Scientist: The target is an Inhibitor I9 domain-containing protein from Omphalotaceae: MSNYIISFKDTATPEQIQEFQNEVTSGGGELKHTFKLNPGFSAKIQPQTLQAFKEKASLSDSIIASIEEDGVVTTQ

The starting nanobody, numbered sequentially along its chain, is: QVQLQESGGGLVAAGGSLRLSCAASGNTSGIHTMGWYRQAPGKERELVASITRLGVTNYADSVKGRFTISRDNAKNTVYLAMASLKPEDTAVYYCAARKKPVPNIAYISEDDYDYWGQGTQVTVSS

Predicted complex (target, then binder):
Amino acid sequence: MSNYIISFKDTATPEQIQEFQNEVTSGGGELKHTFKLNPGFSAKIQPQTLQAFKEKASLSDSIIASIEEDGVVTTQ
Amino acid sequence: QVQLQESGGGLVAAGGSLRLSCAASGNTSGIHTMGWYRQAPGKERELVASITRLGVTNYADSVKGRFTISRDNAKNTVYLAMASLKPEDTAVYYCAARKKPVPNIAYISEDDYDYWGQGTQVTVSS
């Protein structure tokens, strides 16, 4: 289970962002930080949950702006 | 305030397939987790599969690789595709739903579900 940063488009509502946060914890992940200035959060995310987020992000009307692996990726 | 209606049960030969459906009606906004449970005669009701609103799944070990849970959020319907059926799969299958997110779907218990269907009989003949 790795840390990820999920960023949302400015069109995302707090309720839409909360739904993704709920899926993180329901999938056995752990929320880390909720960002105030940019819509998004960081979390430990299980692989199945991450795959579901990636599938949602690929939709043309998705509110997800980016999904990035945090911490470990900074050494690349 | 939420009604669940199962369908698709019946009699099938061992090795066969069935697809169960469960349609939710009433005040369905906010349903997060849905699941399938089953109860064989003389046994406790047991988990078969659960699924979150965005598609994260959990399966009982006894059905992994044979059963697939899925849902259509636009229709408020959850499905259970059952393949390679065995006589041991004979049971009444129940649909269940929960409005609030669960802390971890892998540890959801039947007491966490708010709404239950009436059940549909699945009988697998040898």

Colleague: All structures and binding outcomes here are computed predictions, not measurements.

Scientist: Which direction does predicted binding move with p.Thr52Tyr + p.Arg53Lys in the nanobody?

Colleague: Downward. In CDR2, Thr52 hydrogen-bonds to target Glu23 and Arg53 forms a salt bridge with target Glu19. The variant has no reliable pose. Lysine keeps the charge, so tyrosine's bulk is a suspect, but the mutations aren't separated.

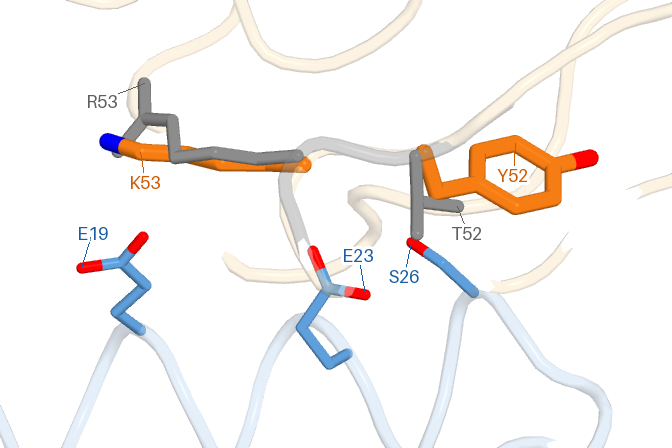
p.Thr52Tyr + p.Arg53Lys on the earlier pose near target Glu19, Glu23 and Ser26, with old side chains gray, new ones orange and target residues blue. Each close-up shows one of several predicted models, with close polar atoms joined by dashes; the description keeps to bonds found in a majority of the models.

Scientist: Is p.Val102Pro predicted to let the binder engage more strongly?

Colleague: No, less strongly. Val102 in CDR3 rests against target Ser26 and makes a backbone hydrogen bond to it. With proline, the model cannot place the binder confidently. Proline lacks an amide hydrogen and restricts the backbone, which may disrupt that arrangement.

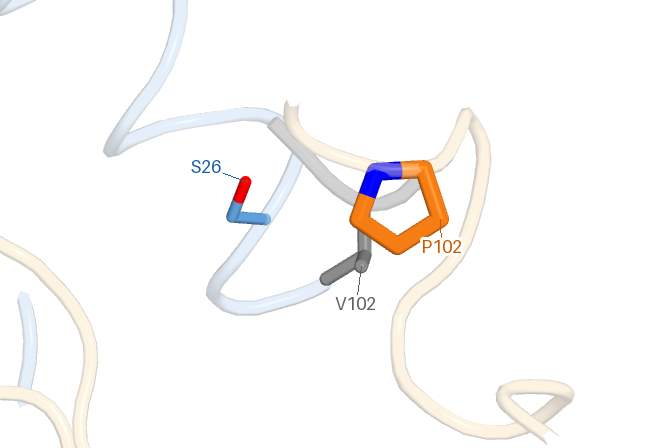
p.Val102Pro on the earlier pose, beside target Ser26.

Scientist: Predict the consequence of p.Arg53Leu + p.Val102Ile + p.Ile105Leu.

Colleague: Probably weaker engagement, with no dependable pose. Leucine cannot keep Arg53's salt bridge. The CDR3 mutations are conservative, but both residues hydrogen-bond to target Ser26, Ile105 backbone to backbone, so small shape changes might matter.

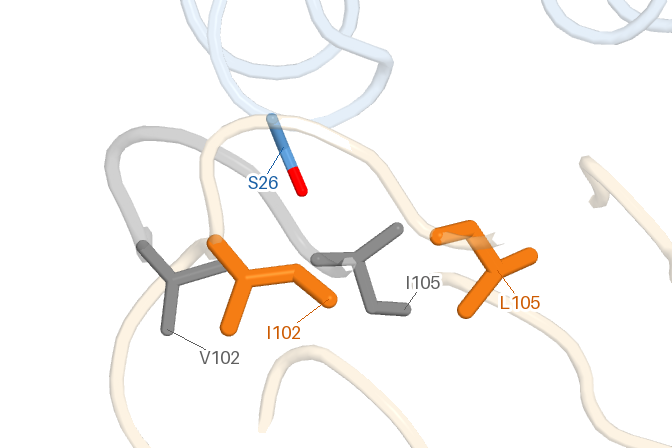
p.Val102Ile + p.Ile105Leu beside target Ser26.

Scientist: Which way does the prediction go with p.Leu54Phe + p.Val56Thr + p.Ile105Phe?

Colleague: Downward. Leu54 lies against target Phe20 and Glu23, and Val56 against target Thr49. Threonine makes that second contact more polar, while phenylalanine adds bulk at 54 and 105. Without a convincing pose, none can be singled out.

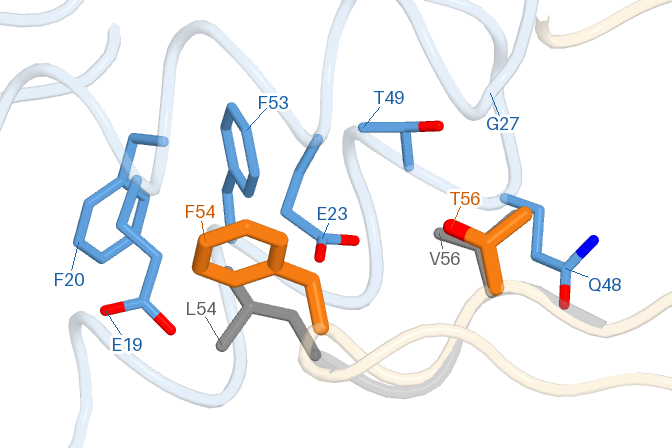
p.Leu54Phe + p.Val56Thr on the earlier pose, near target Phe20, Glu23 and Thr49.

Scientist: Should we expect stronger engagement from p.Gly55Asn + p.Pro101Ser?

Colleague: No, weaker, and the placement becomes uncertain. The binder's Gly55 only grazes target Gln48, while Pro101 sits against target Asn22. Glycine permits unusual turns and proline stiffens a loop, so either loss could alter loop shape.

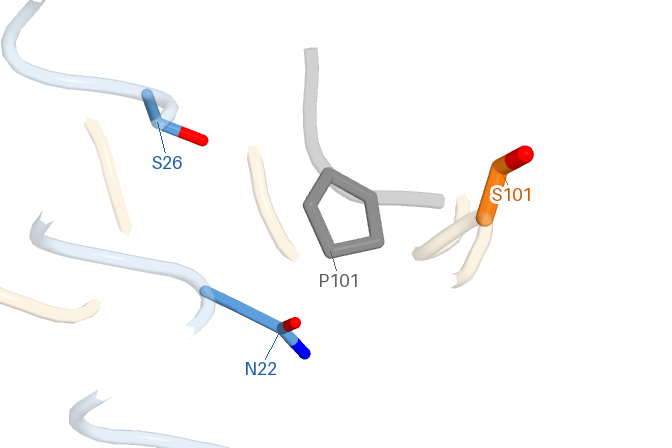
p.Pro101Ser on the earlier pose, near target Asn22 and Ser26.

Scientist: What is the predicted consequence of p.Leu54Ile + p.Pro101Ala?

Colleague: Probably weaker engagement, with no trustworthy pose. Isoleucine branches closer to the backbone than leucine and may fit target Phe20 and Glu23 less well. Alanine gives up the ring that meets target Asn22.

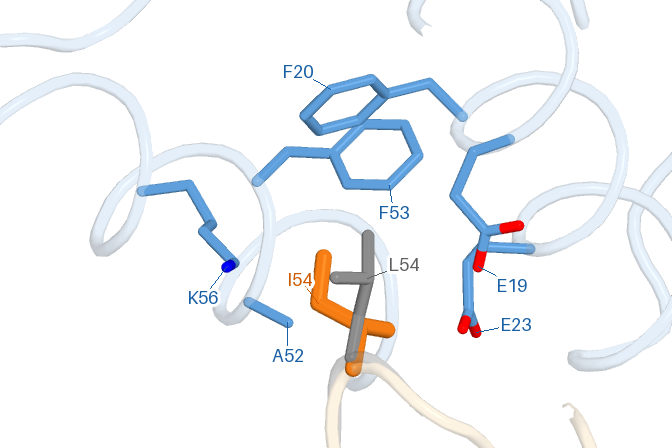
p.Leu54Ile near target Phe20, Glu23 and Phe53.

Scientist: Where does modelled binding go with p.Gly55Asn + p.Pro101Phe?

Colleague: Downward, again without a settled pose. Small, polar and aromatic replacements for the proline facing target Asn22 have now all lost. That suggests proline suits the spot, though each comes with another mutation, twice p.Gly55Asn.

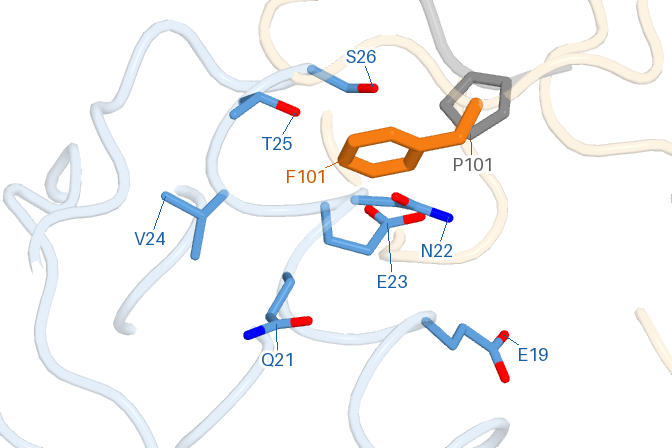
p.Pro101Phe on the earlier pose, near target Asn22, Thr25 and Ser26.

Scientist: Will p.Thr52Ser + p.Val56Tyr + p.Pro103Ala strengthen predicted engagement?

Colleague: No, it weakens, and no clear pose emerges. Serine retains a hydroxyl for target Glu23, but tyrosine may crowd target Thr49 where valine fits. The binder's Pro103 only brushes target Thr25, Ser26 and Gly28, though it could shape CDR3.

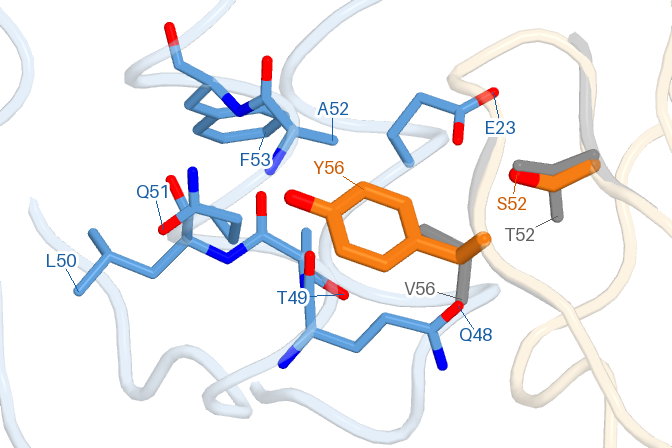
p.Thr52Ser + p.Val56Tyr on the earlier pose, near target Glu23, Gln48 and Thr49.

Scientist: Predict the effect of p.Val102Ala + p.Asn104Phe + p.Ile105Pro.

Colleague: Probably weaker engagement, with the binder's position unresolved. These residues hold target Ser26, near a helix end, and Gly28 in the following loop. Alanine offers less packing, phenylalanine needs more room, and proline could disturb Ile105's backbone pairing with Ser26.

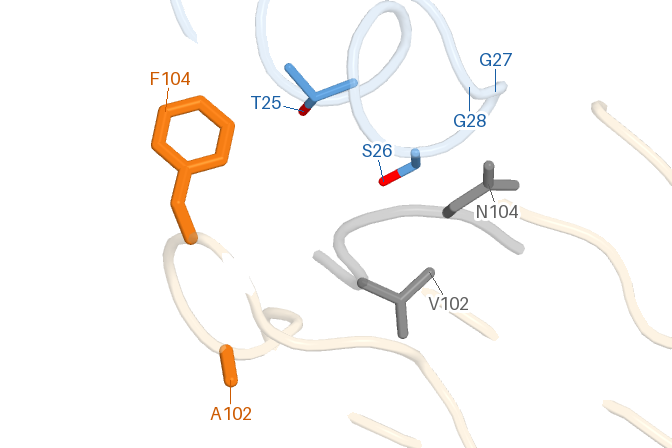
p.Val102Ala + p.Asn104Phe on the earlier pose, near target Ser26 and Gly28.

Scientist: Which direction does predicted binding take with p.Arg53Leu + p.Pro103Asp?

Colleague: Upward, so this becomes the incumbent. Leu53 trades the salt bridge for packing against target Glu19, and gains a backbone hydrogen bond to target Glu23. Glutamate's carbon stem can accommodate a nonpolar neighbor, and exposed salt bridges often contribute little. Asp103 just skims target Thr25 but may reshape the loop, so neither mutation gets sole credit.

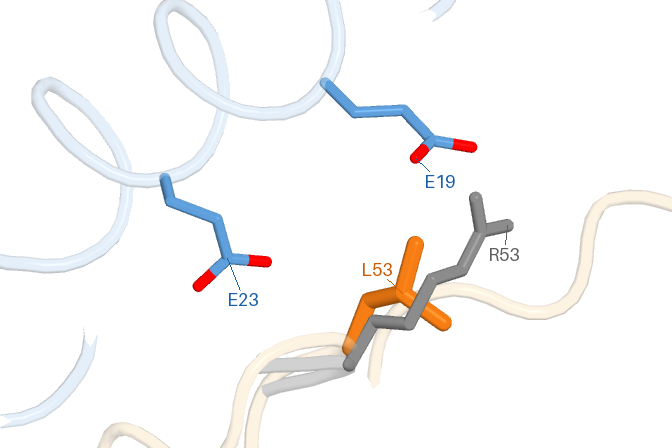
p.Arg53Leu beside target Glu19 and Glu23.

Scientist: Is p.Val102Pro + p.Asn104Tyr expected to engage more strongly than that incumbent?

Colleague: No, far less strongly, with no credible pose. The incumbent's Val102 hydrogen-bonds to target Ser26, while Asn104 pairs backbones with target Thr25 and lies against Gly28. Proline already loses alone in the starting design, and tyrosine may add crowding.

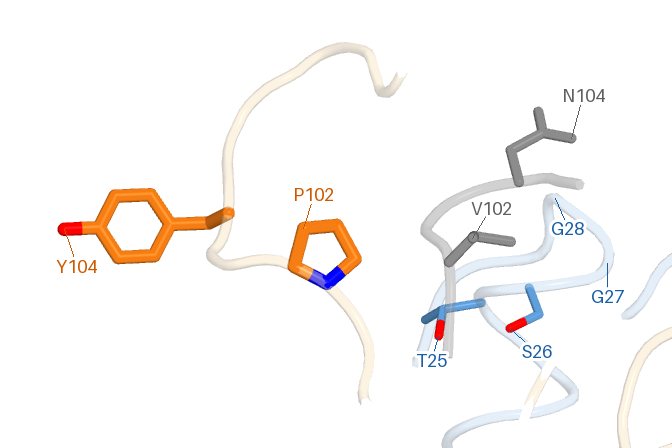
p.Val102Pro + p.Asn104Tyr on the earlier pose, near target Thr25, Ser26 and Gly28.

Scientist: What do the predictions make of p.Leu54Phe + p.Ser109Thr + p.Tyr113Trp?

Colleague: Probably much stronger engagement, and all three join the incumbent. Phe54 keeps leucine's contacts with target Phe20 and Glu23, including the backbone hydrogen bond, and adds target Glu19, Phe53 and Lys56. Its ring appears to fill a partly aromatic patch between two helices. CDR3 positions 109 and 113 make no consistent target contact before or after.

Phe54 is the likeliest cause, but it isn't isolated. Its earlier loss comes with different partner mutations and Arg53 still next door.

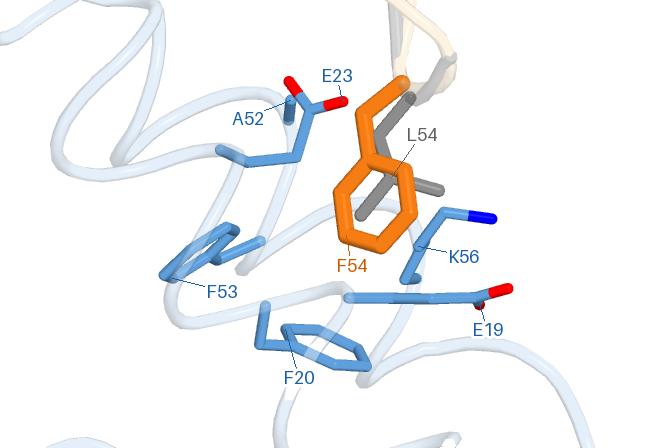
p.Leu54Phe among target Glu19, Phe20, Glu23, Phe53 and Lys56.

Scientist: Which way does computed binding move with p.His32Asn?

Colleague: Upward, giving a new incumbent. His32 in CDR1 hydrogen-bonds to target Glu23, whereas Asn32 has no lasting target contact. The contacts don't explain the gain, but that bond appears dispensable.

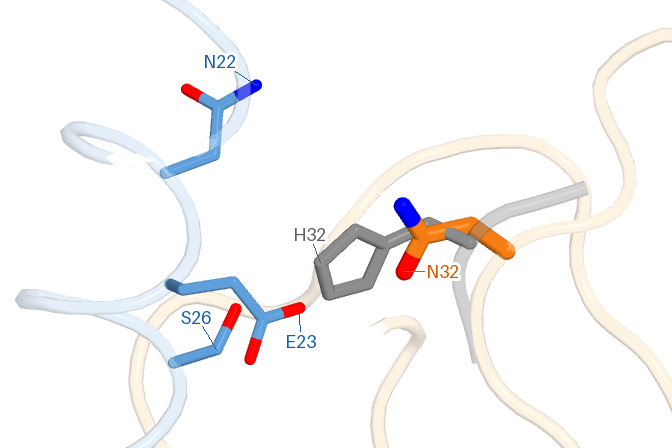
p.His32Asn near target Asn22, Glu23 and Ser26.

Scientist: Does p.Arg98Leu make predicted engagement stronger?

Colleague: No, it stays about as strong, and the incumbent keeps Arg98. Neither side chain at this CDR3 position holds a contact with the target, which may be why losing the charge matters little.

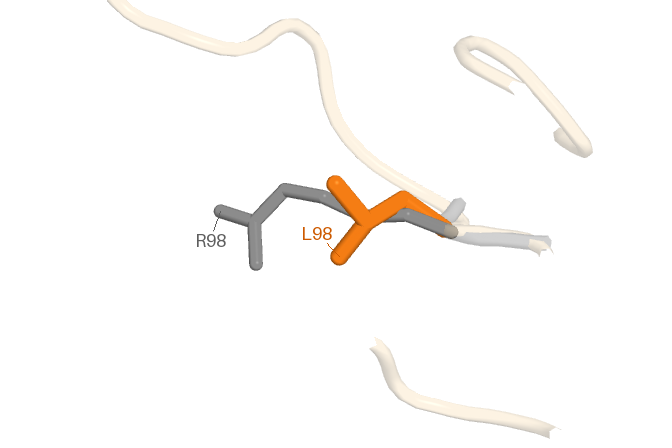
p.Arg98Leu, with no target residue close enough to draw.

Scientist: Predict what follows from p.Val102Pro + p.Asp111Gly.

Colleague: Probably much weaker engagement. The pose shifts, and position 102 loses its hydrogen bond to target Ser26. Three neighbors also let go: Pro101 of target Asn22, Asn104 of target Gly28, and Ile105 of the Ser26 backbone. The binder's Thr52 now leans on Ser26 instead. Position 111 has no stable target contact either way. Proline at 102 loses in all three steps containing it, so it is the likelier cause.

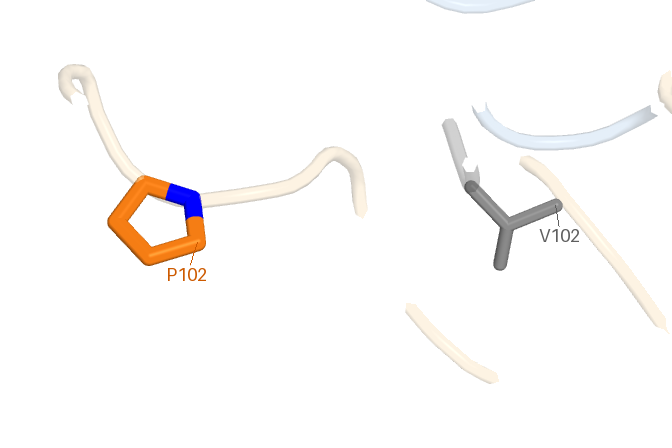
p.Val102Pro with the old binder laid onto the new pose, and no target residue close enough to draw.

Scientist: And which direction does predicted binding move with p.Leu53Arg + p.Asn104Tyr?

Colleague: Sharply downward, with no reliable pose. Restoring arginine puts Leu53's contacts with target Glu19 and Glu23 at risk. Tyrosine may be too large where Asn104 meets target Gly28. Every variant with an aromatic at 104 loses, though none carries it alone.

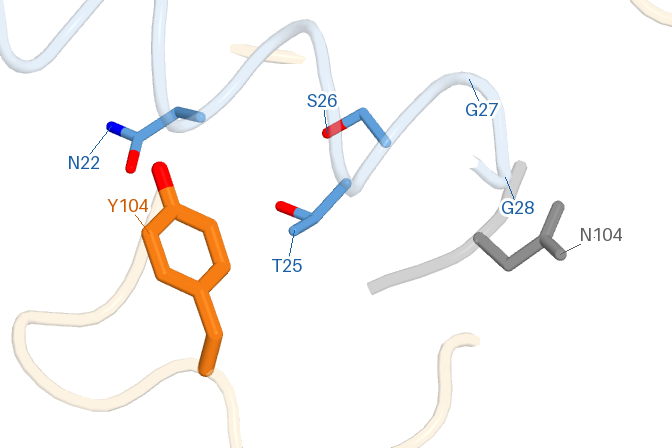
p.Asn104Tyr on the earlier pose, near target Thr25, Ser26 and Gly28.

Scientist: Which design is best overall?

Colleague: The incumbent, carrying p.His32Asn + p.Arg53Leu + p.Leu54Phe + p.Pro103Asp + p.Ser109Thr + p.Tyr113Trp. It is predicted to bind far better than the start, with a confidently modelled interface. Its sequence is: QVQLQESGGGLVAAGGSLRLSCAASGNTSGINTMGWYRQAPGKERELVASITLFGVTNYADSVKGRFTISRDNAKNTVYLAMASLKPEDTAVYYCAARKKPVDNIAYITEDDWDYWGQGTQVTVSS

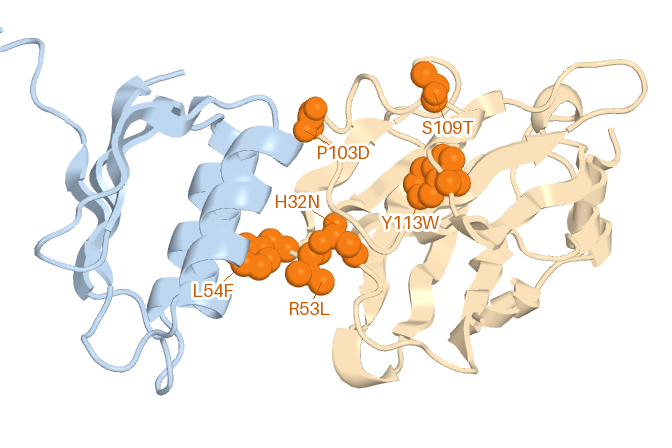
The final complex, with the target pale blue, the binder pale orange and side chains that differ from the start as orange spheres.

Scientist: What does this target want from a binder?

Colleague: The predictions favor a CDR2 that combines nonpolar packing with hydrogen bonds across the target's helices. That means leucine at 53 against target Glu19, and an aromatic ring at 54 reaching target Phe20, Phe53 and Lys56. Compact Val56 covers target Gln48 and Thr49, while the small hydroxyl-bearing Thr52 and Thr57 bond to target Glu23 and Gln48, respectively. Neither the Glu19 salt bridge nor the bond from the binder's His32 seems necessary.

In CDR3, they favor preserving backbone shape. Pro101 meets target Asn22, modestly sized Asn104 meets target Gly28, and Val102, Asp103 and Ile105 all make backbone hydrogen bonds with target Ser26. The clearest thing to avoid is proline at 102. Aromatics at 52, 56, 104 or 105, and replacements for Pro101, also look unfavorable, though that evidence comes only from combined mutations.